# A helical minibinder against a putative viral helicase

The starting design was a 90-residue helical minibinder, and the modelling could not settle on how it sat against its target, a putative helicase from a viral metagenome (possibly just one domain of it).

Target sequence: MRGIVVSPRAYKPTQMPRMWDEEMAVNHSIEAEEGVLGCLLLDWMQAEPEKVTRVMVSLKPKHFYREKNRWVYDACQALYKGGHPIDQVTVTHELEKQGKLEAVGGAAYLSHILSISTVPLNVEHYARIIRDCYNERRNGH

Starting binder sequence: MSERKEREARRMLREVEERQRDRLSPEDMAAFRRVFEDLFALAAAGDAAPPEERLRVFAEAQRLIRRLRRRYGRANVQDLAEVFKFLARA

Co-folded model of the target and the binder:
Amino acid sequence: MRGIVVSPRAYKPTQMPRMWDEEMAVNHSIEAEEGVLGCLLLDWMQAEPEKVTRVMVSLKPKHFYREKNRWVYDACQALYKGGHPIDQVTVTHELEKQGKLEAVGGAAYLSHILSISTVPLNVEHYARIIRDCYNERRNGH
Amino acid sequence: MSERKEREARRMLREVEERQRDRLSPEDMAAFRRVFEDLFALAAAGDAAPPEERLRVFAEAQRLIRRLRRRYGRANVQDLAEVFKFLARA
Repeated sequence: MRGIVVSPRAYKPTQMPRMWDEEMAVNHSIEAEEGVLGCLLLDWMQAEPEKVTRVMVSLKPKHFYREKNRWVYDACQALYKGGHPIDQVTVTHELEKQGKLEAVGGAAYLSHILSISTVPLNVEHYARIIRDCYNERRNGH
Repeated sequence: MSERKEREARRMLREVEERQRDRLSPEDMAAFRRVFEDLFALAAAGDAAPPEERLRVFAEAQRLIRRLRRRYGRANVQDLAEVFKFLARA
């Protein structure tokens, strides 16, 4: 994937910092990726089933920019499709079964994601950001 | 599911029913018990349970816990959620 999304730089305002253009042209968000994963890992009993279903249907592993996040999300999808709960324990076992646990940085990576997760109600918002960034990287549909 | 886990799940159910006797309505307690039995059956079936059935039961459990949290307060029904989580991890 190319780095920075090529977007129209229609103007250069006299007083506006250059980061306005870069902020509007974001082609990935690690915060959103960790946010979705944290929401899924935190406590599946807290999740609203309809929201989880909408996320699992619309968000694919390929949408994630960071490879280890793709693998974690793929494990979440495998568990969901098999009708199993999604949490730190089950995802760790699924990653181990798939041979990916060490590659994502072990269980410590999942603990990191959980340690920064504070807002499970935002899962659909984060998922939208991830998809939008993916679409910008693909330069359209 | 092991015989030991079955006994522990039943013990957890009895303890929660006792703690919640004066809080939960009879209708809510009956609803909790029905979902408990469904989760228990999934745990006993293990991998033999169809994924579609597992998803249906988990969704029922999630919806019930959310409703109970709204009605009684999150802290007051956390023990109910822990029983469901114990069974779901079969």

All structures here are models, and every statement about binding is a prediction drawn from them, not a measurement. Each design was compared with the parent, meaning the best design up to that point. Substitutions always refer to the binder.

## Helix 3 and its surroundings

L55→R, in helix 3, was predicted to boost binding greatly. With leucine there had been no reliable placement. The arginine lay against the target's Y80 and G83 and hydrogen bonded to the backbone of Y80 and K81. Those two residues sit where a target helix ends, and the free carbonyls at such a site suit a long, positively charged donor, which probably helped fix the pose. This design became the parent.

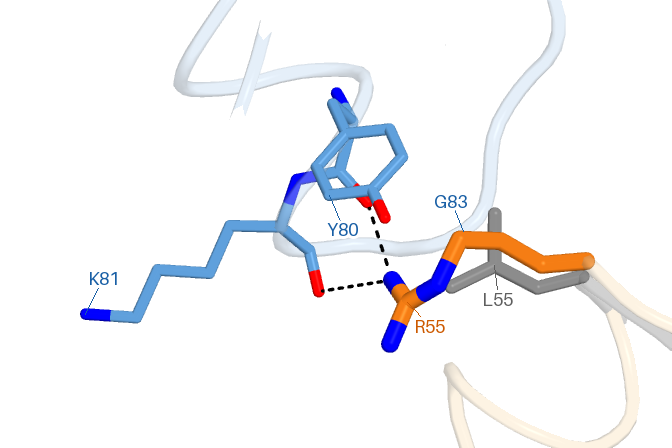
L55→R, with the old side chain in gray, the new one in orange and the target's Y80, K81 and G83 in blue. The close-ups each come from a single predicted structure, whose polar contacts are dashed; the description keeps to bonds found in a majority of the models.

With A61→G, further along helix 3, the modelled interaction got much weaker. Both residues only grazed the target's M45, although the binder's R54 lost its hydrogen bond to the target's H84. Direct contacts explain little here; glycine may have made the helix less stable.

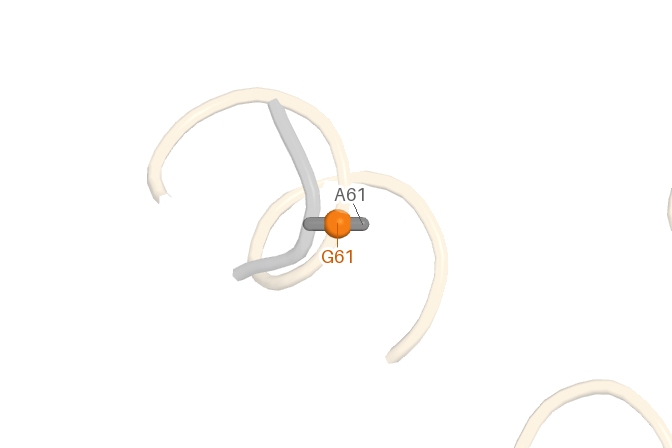
A61→G, with no target residue near enough to be drawn.

A44→E, in helix 2, left predicted binding essentially unchanged. Neither side chain made lasting contact with the target, so the new charge had no evident partner. The parent was kept.

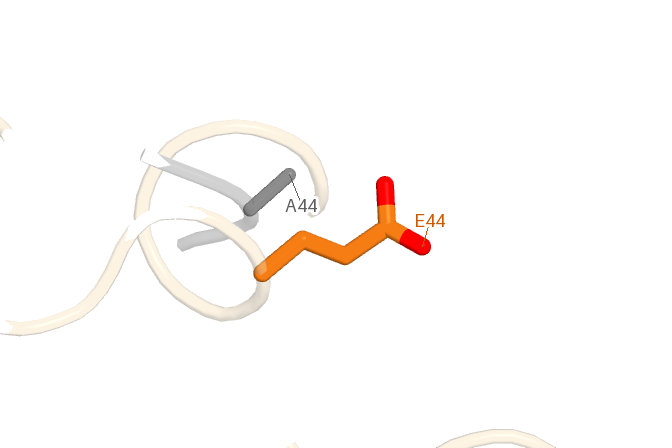
A44→E, with no target residue within drawing range.

Combining R55→L with K85→L, in helix 4, was predicted to diminish binding sharply. The binder no longer had a well-defined position. Besides R55's backbone hydrogen bonds, it gave up K85, which had formed a salt bridge with the target's D43 and rested against W44 and M45. Leucine can supply neither polar interaction, but since position 55 had reverted to its starting residue, the separate cost of losing K85 is unknown.

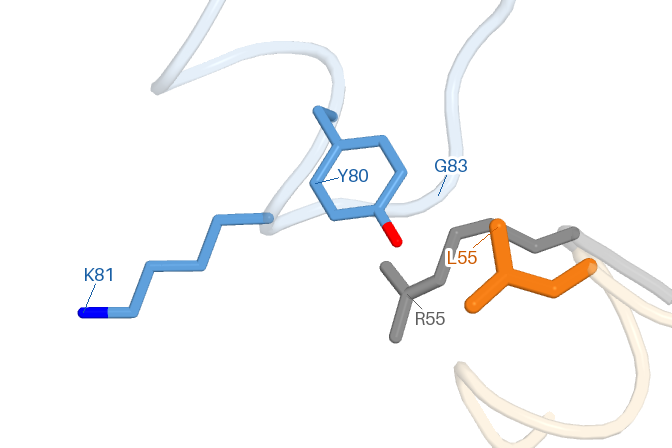
R55→L by the target's Y80, K81 and G83, with the variant laid onto the parent's pose.

Q62→I also made the modelled interaction much weaker. In helix 3, the glutamine had nestled against the target's W44 and P49 while hydrogen bonding to the W44 backbone. With isoleucine, which is branched and cannot make that bond, the pose became uncertain. The amide appeared to help hold the binder in register.

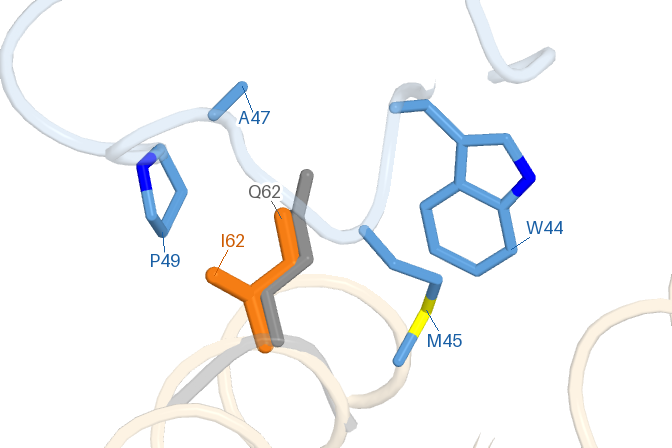
Q62→I superposed on the parent's pose, with the target's W44, M45, A47 and P49.

## Helix 4 and the target's M45

Predicted binding was diminished by the helix 4 pair R74→M and F84→A. Position 74 only brushed the target's Q46 with either residue, and alanine still touched M45, though it offers far less surface than phenylalanine. Elsewhere, the binder's R66 exchanged a hydrogen bond to the target's A47 backbone for a salt bridge with E48, and R54 lost its bond to the target's H84. The two substitutions could not be judged separately.

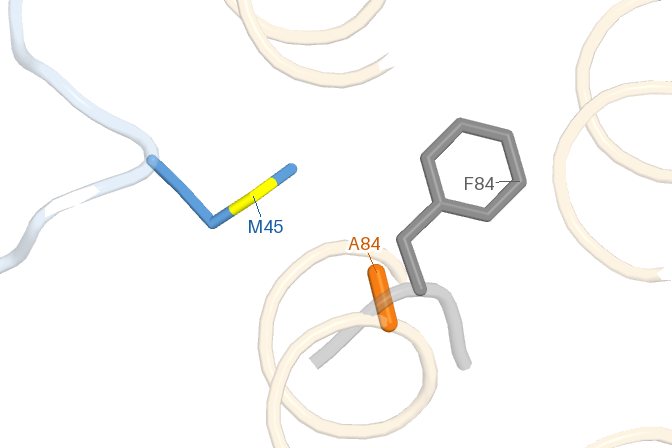
F84→A next to the target's M45.

F84→V on its own gave a weaker modelled interaction. Valine touched the target's W44 as well as M45, and new polar contacts appeared from the binder's Q62, R66 and R74 to the target's A47 backbone, E48 and D43, respectively. However, the binder's K85 came off W44, and R66 lost its bond to A47. The added contacts did not compensate, perhaps because a broad ring covers methionine better than a short, branched side chain does.

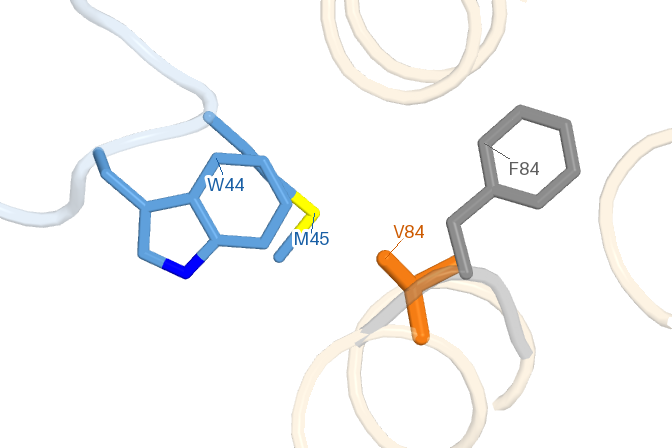
F84→V with the target's W44 and M45.

## The target's W44 and the Y80–P85 stretch

F58→Y, in helix 3, was predicted to boost binding. Phenylalanine had lain against the target's W44, G83, H84 and P85, and tyrosine kept all of these but H84. No hydrogen bond appeared for the hydroxyl, so the contacts do not explain the gain. Y58 joined R55 in the new parent.

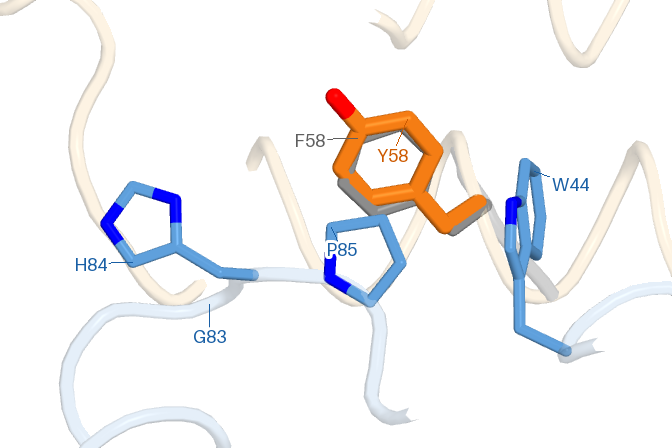
F58→Y among the target's W44, G83, H84 and P85.

The modelled interaction got far weaker with R55→Q. Glutamine still leaned on the target's Y80 and hydrogen bonded to it, but the K81 backbone bond and the G83 contact were gone. The binder's neighbouring R54 also shifted its hydrogen bond from the target's H84 to the G82 backbone. A shorter, neutral donor seemed unable to cap the helix end as arginine had.

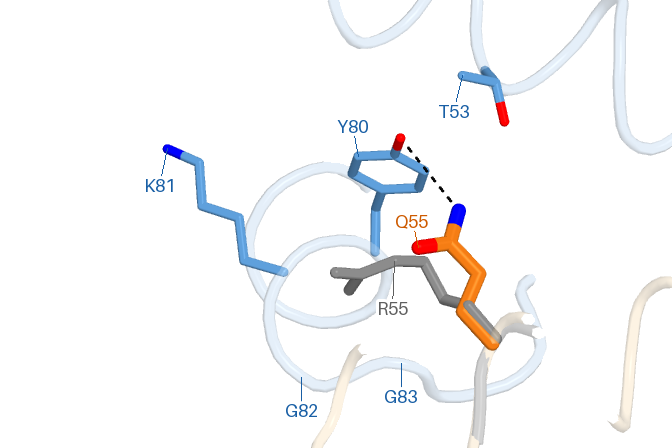
R55→Q with the target's T53, Y80, K81, G82 and G83.

A81→H, in helix 4, was predicted to diminish binding severely. Alanine had scarcely reached the target's M45, whereas histidine pressed against it and hydrogen bonded to D43. Meanwhile the binder's K85, one turn away, lost contact with the target's W44. The larger residue may have gained its contacts by crowding a better arrangement.

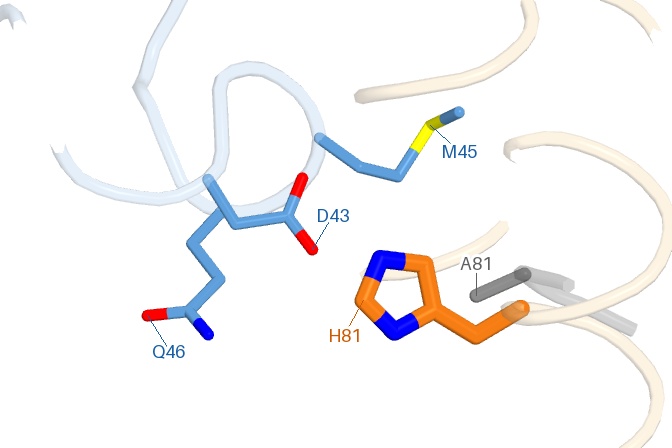
A81→H near the target's D43, M45 and Q46.

Making Y58→F and A81→T together weakened the modelled interaction. Phenylalanine regained its contact with the target's H84, and threonine met M45 more fully than alanine had. The binder's R54 added a bond to the target's G83 backbone, while K85 lay less closely against D43. Undoing the tyrosine might account for the decline, so the threonine's own effect remained unclear.

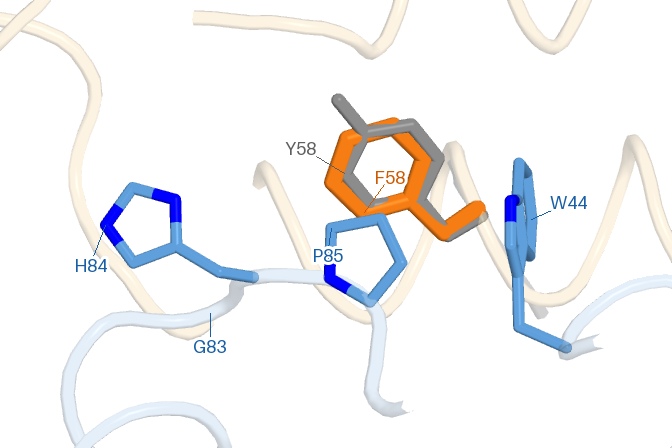
Y58→F with the target's W44, G83, H84 and P85.

R55→T was predicted to diminish binding. Threonine only skimmed the target's Y80 and G83 and made neither backbone hydrogen bond, and the binder's R54 again moved its bond from H84 to G82. Like leucine and glutamine, threonine lacks the reach and charge that this site appeared to favor.

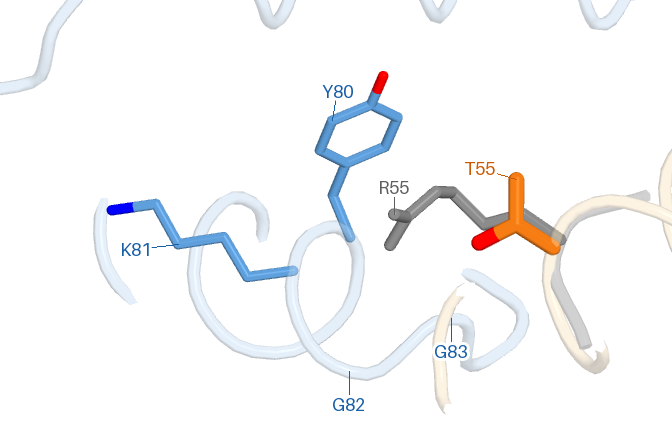
R55→T facing the target's Y80, K81, G82 and G83.

P51→H in helix 3, together with F84→I, produced a much weaker modelled interaction. Histidine touched the target's G82 as proline had, and isoleucine reached W44 in addition to M45. The binder's R54 and Q62 gained contacts, but R55 came away from the target's Y80, and K85 lost close packing with D43 and W44. Both ends of the interface were disturbed, and neither substitution could be singled out.

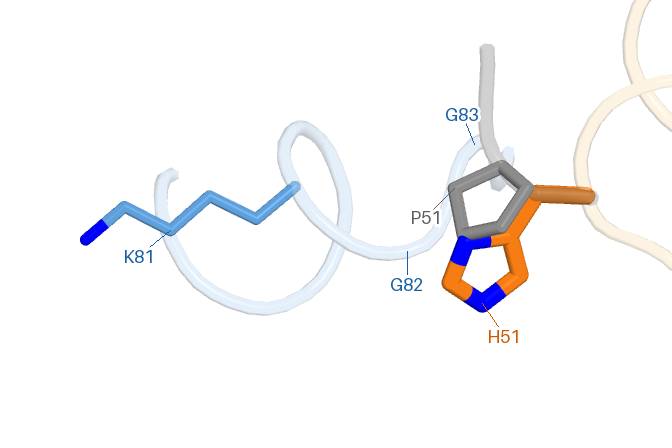
P51→H beside the target's K81, G82 and G83.

For R54→W with Y58→F, both in helix 3, the prediction was greatly diminished binding. R54 had touched the target's G83 and hydrogen bonded to H84, and Y58 had covered W44, G83 and P85. The variant could not be placed reliably. Since F58 had supported a defined pose before, the bulky tryptophan is the likelier cause, although it was not tested alone.

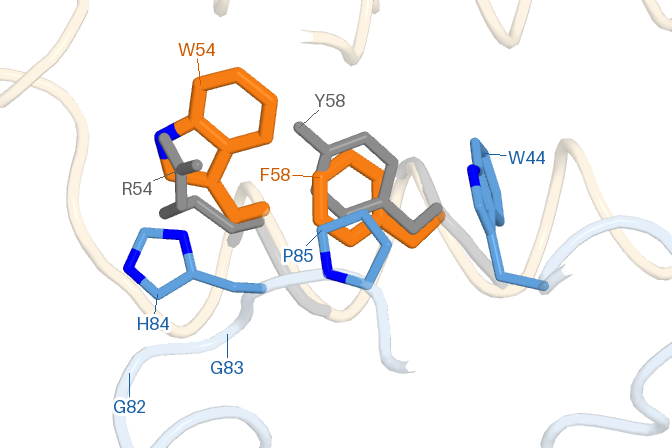
Y58→F and R54→W laid onto the parent's pose, with the target's W44, G82, G83, H84 and P85.

R54→K with I65→M, again both in helix 3, made the modelled interaction stronger. Lysine stayed against the target's G83 without the H84 hydrogen bond, and methionine met M45 as isoleucine had. Nearby, the binder's A61 and Q62 closed onto M45 and R69 onto Q46, while R55 left G83. A flexible methionine may have let the helix settle closer, but the gain can be assigned only to the pair. Both were carried into the new parent.

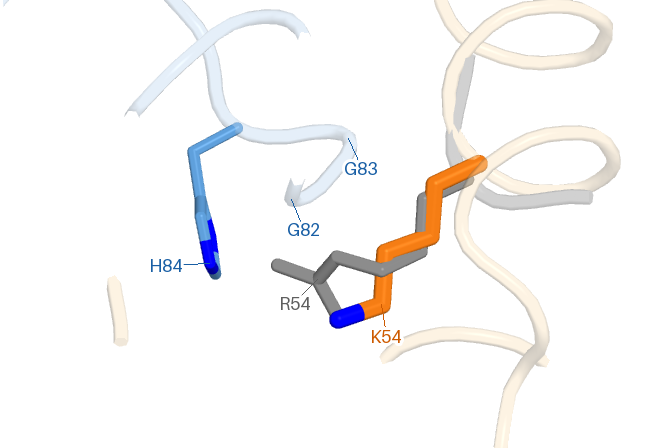
R54→K alongside the target's G82, G83 and H84.

P51→G was predicted to diminish binding. Proline had sat against the target's G82, whereas glycine made only glancing contact with K81, G82 and G83. Losing the ring probably cost both a small packing surface and some rigidity at this end of helix 3.

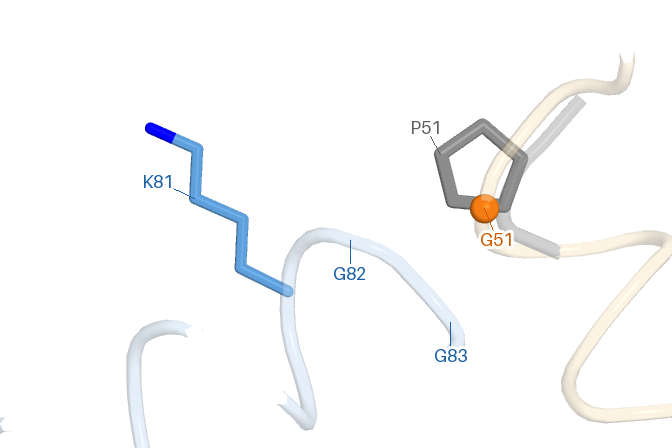
P51→G by the target's K81, G82 and G83.

## The target's W44–P49 segment

With Q62→F, the modelled interaction became far weaker. The ring spread along the target from M45 through P49 but lost both the W44 contact and the backbone hydrogen bond. The binder's R55 also lost its bond to the target's K81, and R69 left Q46, while Y58 and R89 picked up the target's H84 and V89. As with isoleucine, hydrophobic surface seemed a poor replacement for the amide.

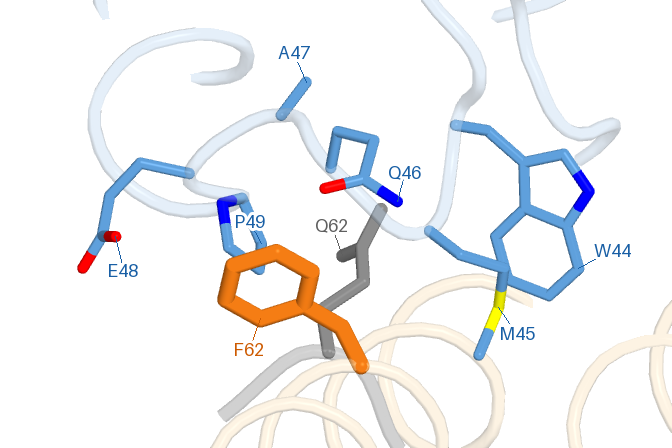
Q62→F along the target's W44, M45, Q46, A47, E48 and P49.

R66→A, in helix 3, made no appreciable difference to predicted binding. Arginine had lain against the target's E48 and formed a salt bridge with it. Alanine made no persistent contact, and the binder's Q62 slipped off M45. The bridge apparently contributed little, as is common for ion pairs exposed to water. The parent stayed as it was.

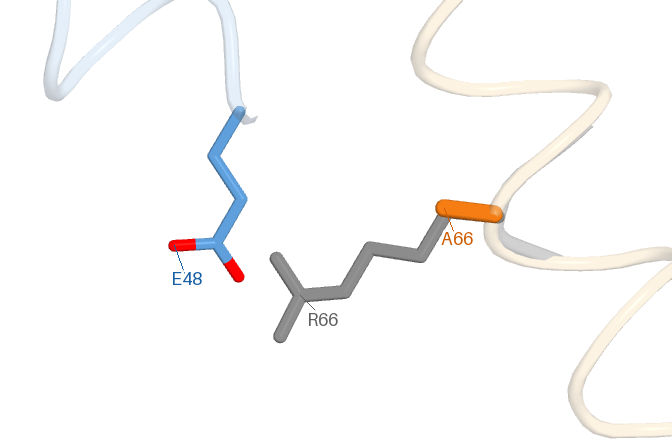
R66→A opposite the target's E48.

R66→Y weakened the modelled interaction. Tyrosine likewise gave up the target's E48 and found no lasting partner. Because alanine had lost the same salt bridge at no clear cost, the contacts leave this decline unexplained.

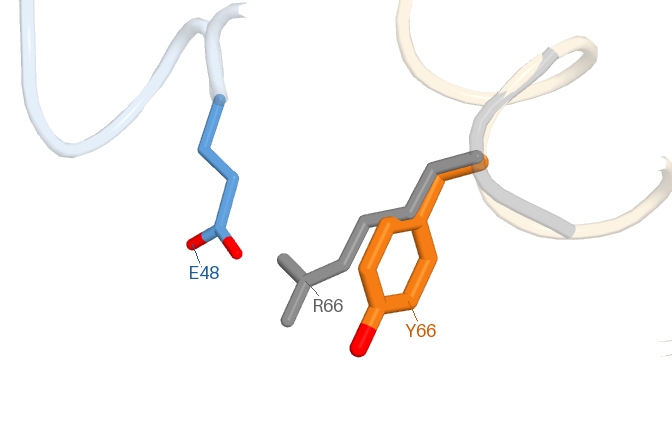
R66→Y with the target's E48.

## The resulting interface

The best design overall carried R54→K, L55→R, F58→Y and I65→M. It had a confidently modelled interface and was predicted to bind far more strongly than the starting design.

Final binder sequence: MSERKEREARRMLREVEERQRDRLSPEDMAAFRRVFEDLFALAAAGDAAPPEEKRRVYAEAQRLMRRLRRRYGRANVQDLAEVFKFLARA

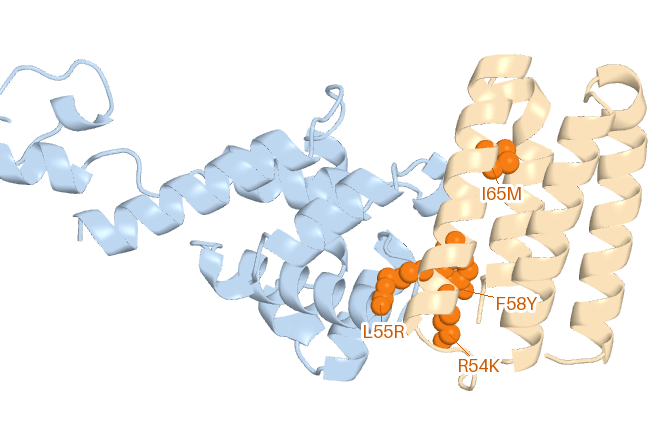
The whole final complex, with the target in pale blue, the binder in pale orange and side chains that differ from the start as orange spheres.

The predictions favor a binder whose helix 3 spans two target patches, Y80–P85 and D43–E50, with helix 4 closing in around W44 and M45. The clearest preferences were for side chains that hydrogen bond to the target's backbone: arginine at binder position 55 for Y80 and K81, and glutamine at 62 for W44. Every replacement tried at either position diminished predicted binding.

Between them, the models favor tyrosine at binder position 58, against the target's W44 and P85. Around the target's M45 they favor phenylalanine at 84 and small alanines at 61 and 81. Proline suited position 51, and lysine at 54 with methionine at 65 was favored as a pair. The binder's K85, which bridged to the target's D43 and lay along W44 and M45, looks worth keeping, though it was never changed alone. Binder positions 44 and 66 tolerated glutamate and alanine, respectively.

The predictions argue against glycine at binder positions 51 and 61, hydrophobic residues at 62, histidine at 81, valine at 84, tyrosine at 66 and probably tryptophan at 54. They also discourage adding contacts for their own sake, since several designs that touched the target in new places disturbed R55, Q62 or K85 and were predicted to bind more weakly.